User: How can a nanobody grip a site made mostly of loops, where prolines and small polar side chains lie among exposed backbone groups and scattered hydrophobic patches? The target is a cupin type-2 domain-containing protein from leotiomyceta, possibly just one domain of it.

Target: MEIPTDQPTEVVVLPANYTSVNPPESFSDSRRGELTWHTLFSTPSTPTSDMSAGIAVCPPRTGRLHQHRHAQAEIYYILEGRGTVAVNGVEHPVEKGCAMFIPGDADHAVINDSEDELKWLYVFPTGAFTDVHYMFSHEAEKAS

Starting nanobody: EVQLVESGGGLVQAGGSLRLSCVASGITIDTAIMAWYRQPPGNERDWVATIYRKQTMYADSVKGRFTVSRDNAKNTLYLQMNSLEPEDTATYYCWDYLRNIWGQGTLVTVSS

A model of the two together, with the target as the first chain:
Amino acid sequence: MEIPTDQPTEVVVLPANYTSVNPPESFSDSRRGELTWHTLFSTPSTPTSDMSAGIAVCPPRTGRLHQHRHAQAEIYYILEGRGTVAVNGVEHPVEKGCAMFIPGDADHAVINDSEDELKWLYVFPTGAFTDVHYMFSHEAEKAS
Amino acid sequence: EVQLVESGGGLVQAGGSLRLSCVASGITIDTAIMAWYRQPPGNERDWVATIYRKQTMYADSVKGRFTVSRDNAKNTLYLQMNSLEPEDTATYYCWDYLRNIWGQGTLVTVSS
């Protein structure tokens, strides 16, 4: 893993308009979902460590992050809208202001059937997103 | 319009030094998150260093030999490269993280 050995000693601040002036990222494979996101912090792109974070957006009615898992636990905080987060097959309705802790290795998915965007902050307990190895359920079935 | 223009590359003997420059226009580098990447011949771009304000980070392969810095008055990012090795041969790019903008690159060749 190509990551720095020194720990950051200063705060990193992104400007308030960061997500509005930059194009979002997306999956090329629609079987992973229909959503976009912006990476906020990830080593080494930002001079940060220990945690990584981003903001995801599921569009109205069609927005999906399909079922997947990874070793790391994850926090979601809902910034806008309402929707459903399924964890290990159990559906949890969410809305603006909800916070979720999703255990490591738990299957989870996000569903937006509402009329509005569903937007959330996600946080991982590892400094680089390249450490997070997503296993989507359709990919795991194929691999087994 | 944001532009990044690298310069300072060239041919140098192993053990030598070079300083690369990246002149920015259309942004103020003082508050930008800036990075140096390098692309060895026939390979992918590799991260070299990142700077934000006073915070710097370096790839293990260059730590102790390379120093990233900036001059806010000249709106210029620098990479000071010391104790150069043939493995440092690459095209070096500067990058503006916030706008995902790259310079054109400057070639560094380190001969043995």

Advisor: It needs to cover the greasy surfaces while giving buried polar groups hydrogen-bond partners. All structures and binding effects here are computed, so experiments might disagree. Numbering is sequential along each chain rather than by an antibody scheme.

User: Take the binder changes Tyr58Arg and Tyr97Phe. In CDR2, Tyr58 grazes target Pro4. In CDR3, Tyr97 lies against target Tyr18, Ser45 and Thr46, hydrogen-bonding to Tyr18 and the backbone of Thr39 and Leu40.

Advisor: Predicted affinity rises, and this variant becomes the working design. Phe97 loses those hydrogen bonds but keeps the packing, adds target Leu14 and bonds through its backbone to Asn22. Arg58 has no steady contact here. The pocket may prefer a purely hydrophobic ring, though either change could be responsible.

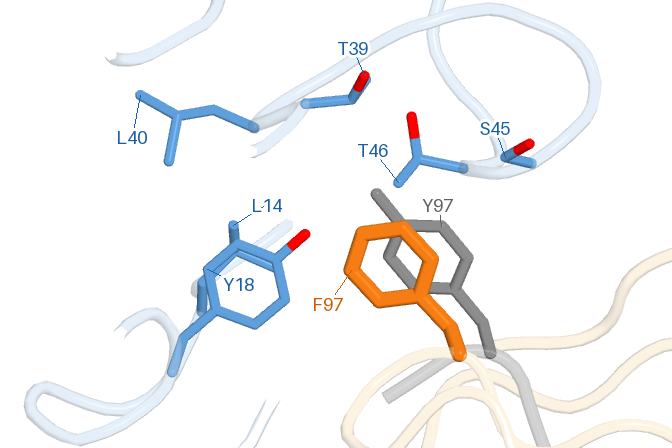
Tyr97Phe near target Leu14, Tyr18, Thr39 and Leu40, with the old side chain gray, the new one orange and target residues blue. Each close-up shows one of several predicted models, with close polar atoms joined by dashes; the text follows the consensus of the predictions, so the two can differ.

User: What about Ile33Leu with Phe97Leu? Ile33, in CDR1, rests on target Thr46 and Pro47, while Phe97 sits among Leu14, Tyr18, Ser45 and Thr46.

Advisor: Predicted affinity falls sharply, so both are dropped. No reliable binding arrangement emerges. Leucine may fill the ring's space poorly, or its branching may not suit position 33.

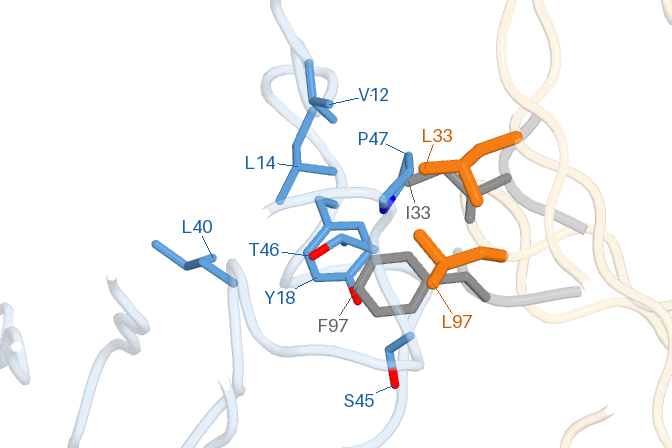
Phe97Leu and Ile33Leu near target Leu14, Tyr18, Thr46 and Pro47.

User: And Arg53Lys with Asn100Pro? Arg53, in CDR2, has no lasting target contact, and Asn100, in CDR3, brushes target Asn22 and Pro23.

Advisor: The pair is rejected after a large fall in predicted affinity. The complex becomes uncertain. Proline restricts the backbone and might distort CDR3, but the lysine cannot be cleared.

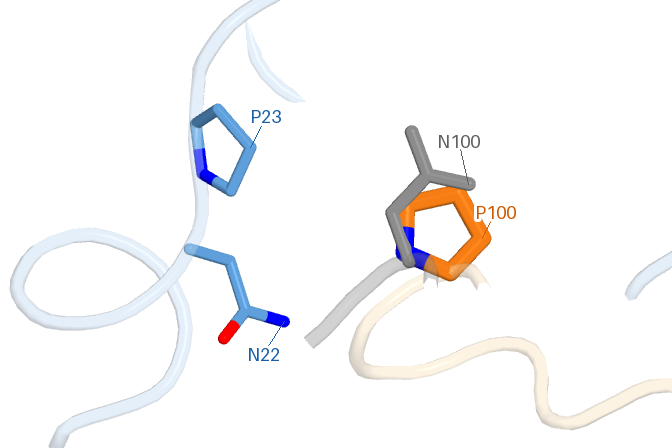
Asn100Pro beside target Asn22 and Pro23.

User: Binder Arg99 leans on target Val21. What does Arg99Tyr do?

Advisor: Predicted affinity rises, and the working design gains Tyr99. It touches the same helical valine, so the likely advantage is a broad ring covering a hydrophobic side chain better than a flexible, charged one does.

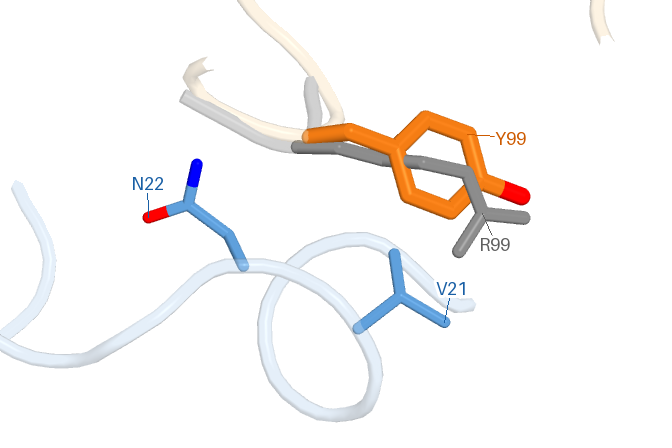
Arg99Tyr beside target Val21 and Asn22.

User: How about Ile33Pro and Asn100Asp? Ile33 now contacts target Thr46, and Asn100 still skims Asn22 and Pro23.

Advisor: Together they bring a rise in predicted affinity and are kept. Pro33 meets target Thr46 and Pro47, and Asp100 settles against Pro23, although binder Gln55 loses a hydrogen bond to the Pro47 backbone. Proline may stiffen CDR1 in a useful shape, but the two contributions cannot be separated.

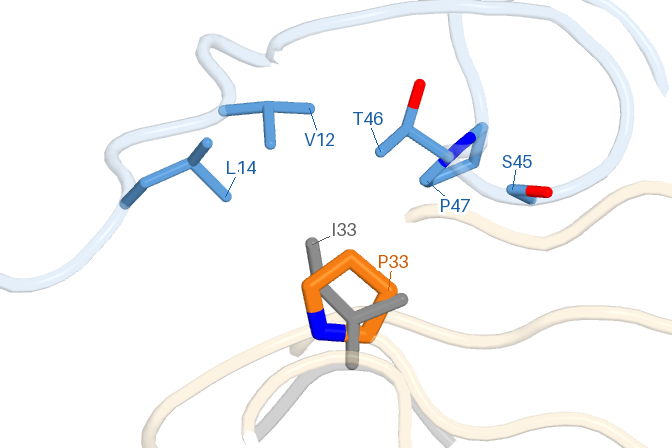
Ile33Pro near target Thr46 and Pro47.

User: Consider Thr50Tyr with Trp95Asn. Thr50, in CDR2, hydrogen-bonds to target Pro44's backbone and touches Thr46 and Pro47. Trp95, in CDR3, covers target Ser45.

Advisor: Predicted affinity falls steeply, and neither stays. The nanobody has no dependable placement. Tyrosine could crowd the target loop, while asparagine gives up tryptophan's broad surface.

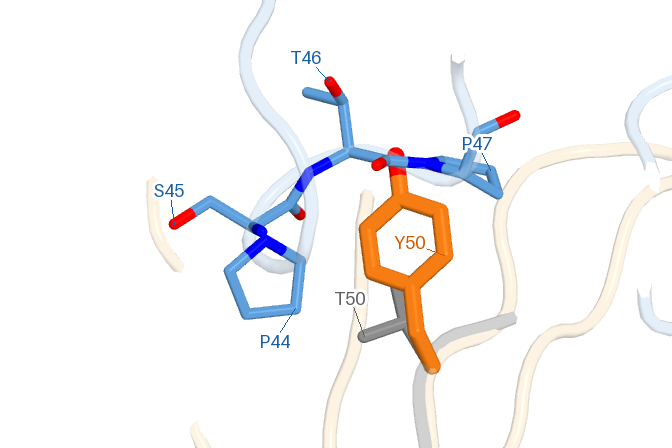
Thr50Tyr, laid onto the earlier design's pose, beside target Pro44, Thr46 and Pro47.

User: What follows from Leu98Met and Tyr99Trp? Binder Leu98 nestles against target Pro15, Tyr18 and Val21, with a backbone hydrogen bond to Asn22. Tyr99 covers Val21.

Advisor: Predicted affinity holds about level, so the working design stands. Met98 keeps leucine's contacts and adds target Asn17, while Trp99 stays on Val21. Binder Trp47 gains contact with target Glu2 and Pro4, but binder Asp46 nears the like-charged Glu2. The patch seems to tolerate other large hydrophobic residues.

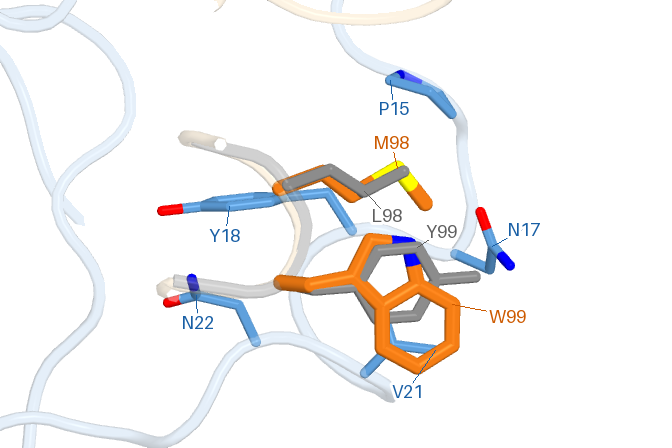
Leu98Met and Tyr99Trp near target Pro15, Asn17, Tyr18 and Val21.

User: And Thr28Asp with Thr56Ile? Thr28, in CDR1, makes no consistent contact, and Thr56, in CDR2, lightly touches target Thr5, Asp6 and Gln7.

Advisor: Both join the working design, as predicted affinity rises. Asp28 also lacks a steady partner, and Ile56 only grazes target Asp6, so the contacts do not explain the gain.

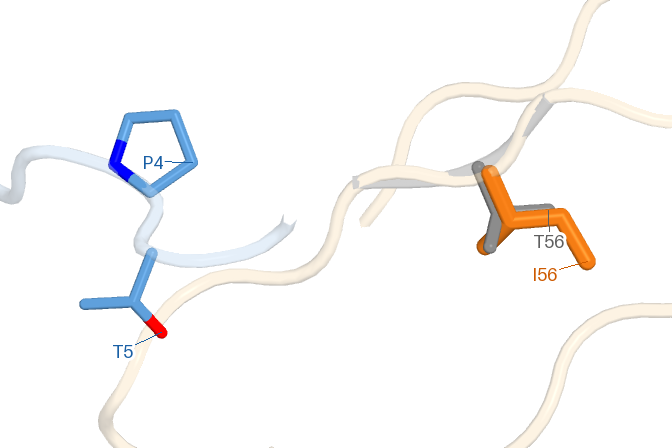
Thr56Ile near target Pro4 and Thr5.

User: Suppose Tyr52Phe and Tyr99Phe remove both hydroxyls. Tyr52, in CDR2, lies against target Val12 and Pro47 and hydrogen-bonds to Val13's backbone. Tyr99 rests on Val21.

Advisor: The fall in predicted affinity is large, and both tyrosines stay. The phenylalanines preserve the packing, but the bond to target Val13 disappears. That loss is the likelier cause, though position 99 may contribute.

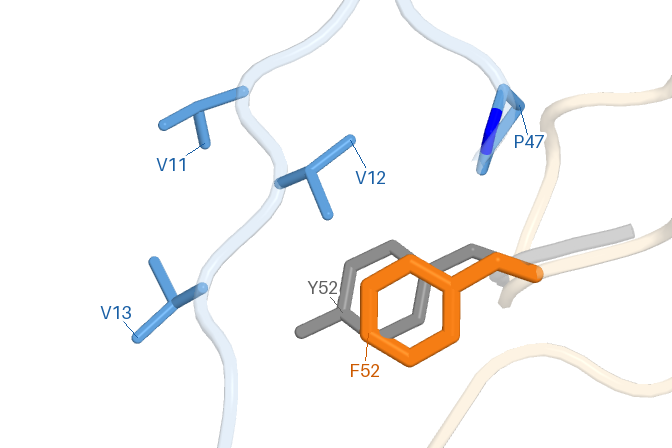
Tyr52Phe near target Val12, Val13 and Pro47.

User: What of Tyr52Gln with Ile56Arg? Tyr52 has those same partners, and Ile56 just reaches target Asp6.

Advisor: Predicted affinity falls, so the variant is set aside. Gln52 keeps the packing and the Val13 bond, and Arg56 merely brushes Asp6. Binder Pro33 gains target Leu14 and binder Gln55 gains Val12, but binder Thr31 loses Pro15. Position 52 may need both ring and hydrogen-bond donor, though the arginine confounds the comparison.

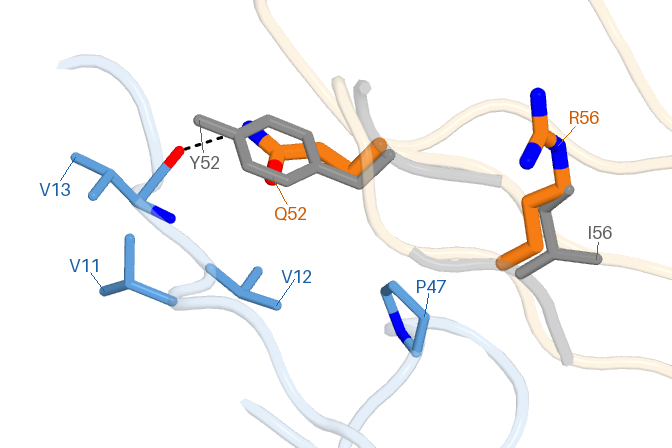
Tyr52Gln and Ile56Arg, with target Val12, Val13 and Pro47.

User: How do Trp95Ser and Tyr99Ser fare, replacing the rings on target Ser45 and Val21?

Advisor: Predicted affinity falls heavily, and they are discarded. The binding geometry is unresolved. Serine is probably too small to replace the covering surface at one or both positions.

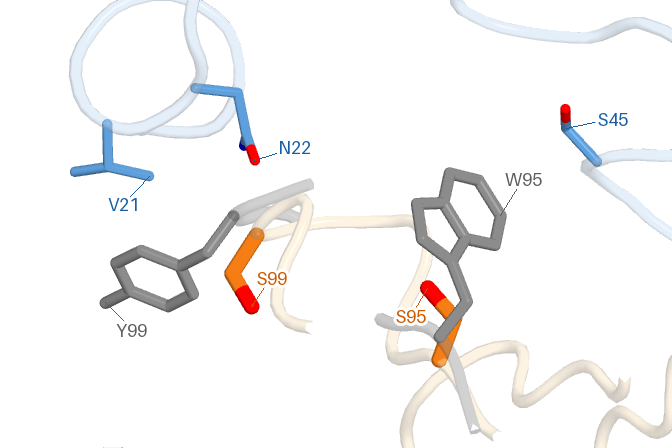
Tyr99Ser and Trp95Ser near target Val21, Asn22 and Ser45.

User: Binder Asp100 sits against target Pro23. What about Asp100Leu alone?

Advisor: It causes a large fall in predicted affinity, so aspartate remains. Leu100 still touches Pro23, and binder Phe97 even gains target Thr39, leaving the loss unexplained by contacts. A small polar residue may better suit the loop's shape or exposure to water.

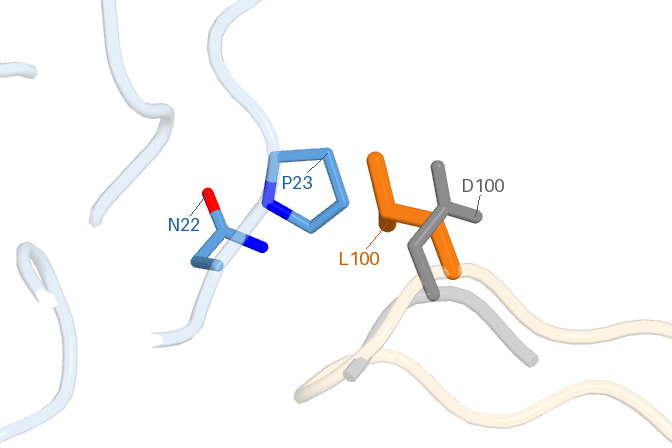
Asp100Leu beside target Asn22 and Pro23.

User: Take Gln55Phe with Trp95Tyr. Gln55, in CDR2, contacts target Pro8, Glu10 and Pro47 and hydrogen-bonds to Thr9's backbone. Trp95 lies on Ser45.

Advisor: Neither is adopted, because predicted affinity falls a long way. No trustworthy complex results. Phenylalanine's side chain cannot hydrogen-bond as glutamine's does, and tyrosine may not match tryptophan's shape.

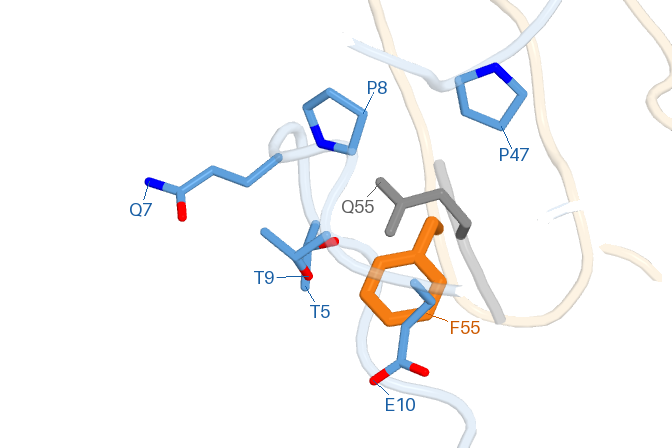
Gln55Phe near target Pro8, Thr9, Glu10 and Pro47.

User: And Met57Glu? This CDR2 methionine fits against target Thr43, Pro47 and Thr48.

Advisor: Predicted affinity falls drastically, so methionine is retained. The nanobody's position becomes doubtful. Glutamate probably pays a high price for burying its charge against uncharged neighbors.

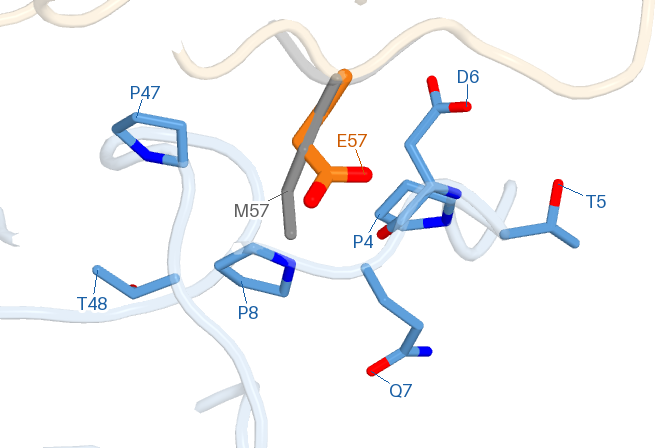
Met57Glu, laid onto the earlier design's pose, near target Pro47 and Thr48.

User: What happens with Leu98Gly and Tyr99Ser? Leu98 contacts target Pro15, Tyr18, Val21 and Asn22, and Tyr99 shares Val21.

Advisor: A steep fall in predicted affinity leaves the working design unchanged. Gly98 keeps only the backbone bond to target Asn22, and Ser99 skims Asn22 and Pro23. Binder Thr31, Thr50 and Phe97 lose their links to target Pro15, Pro47 and Asn22, respectively. Uncovering the hydrophobic patch probably loosens the wider interface.

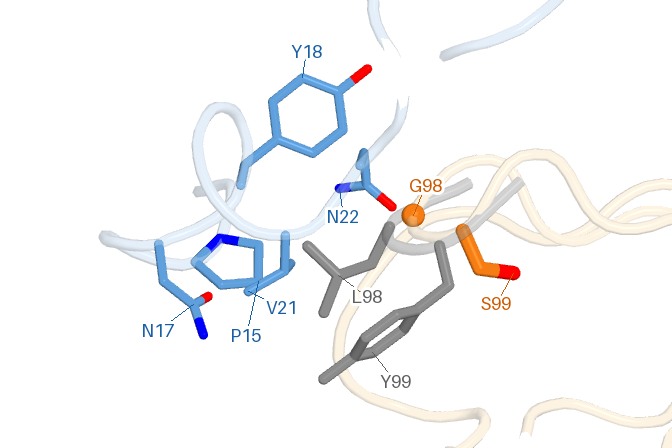
Leu98Gly and Tyr99Ser near target Pro15, Tyr18, Val21 and Asn22.

User: Which design comes out best overall?

Advisor: The one carrying Thr28Asp, Ile33Pro, Thr56Ile, Tyr58Arg, Tyr97Phe, Arg99Tyr and Asn100Asp. Its predicted affinity is far above the start's, and its interface is modelled with confidence. Here Arg58 forms a salt bridge and a backbone hydrogen bond with target Asp6.

Final nanobody: EVQLVESGGGLVQAGGSLRLSCVASGIDIDTAPMAWYRQPPGNERDWVATIYRKQIMRADSVKGRFTVSRDNAKNTLYLQMNSLEPEDTATYYCWDFLYDIWGQGTLVTVSS

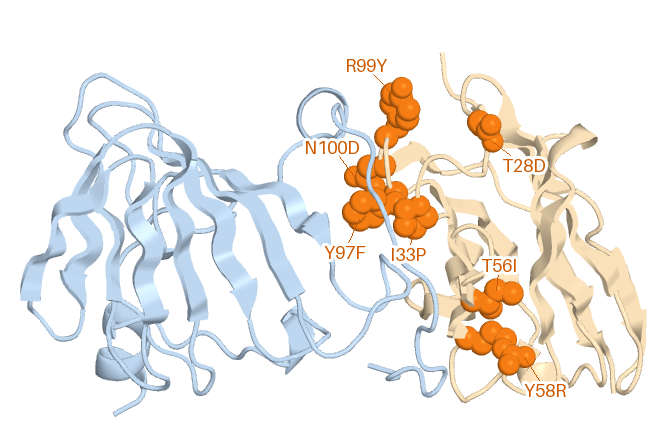
The final complex, with the target pale blue, the binder pale orange and side chains that differ from the start as orange spheres.

User: So what does this target want from a binder?

Advisor: The predictions favor large hydrophobic side chains in CDR3: Phe97 by target Leu14 and Tyr18, leucine or methionine at 98, and tyrosine or tryptophan at 99 over Val21. Binder Trp95, Pro33, Thr50 and Met57 surround the target loop from Thr43 to Thr48. Binder Tyr52 and Gln55 combine packing with hydrogen bonds to the target backbone, and position 100 suits a small polar residue such as aspartate.

The clearest things to avoid are a negative charge at 57 and leucine at 100. Evidence from paired changes also argues against shrinking the hydrophobic CDR3 residues, enlarging Thr50, or removing the hydrogen-bonding groups at 52 and 55.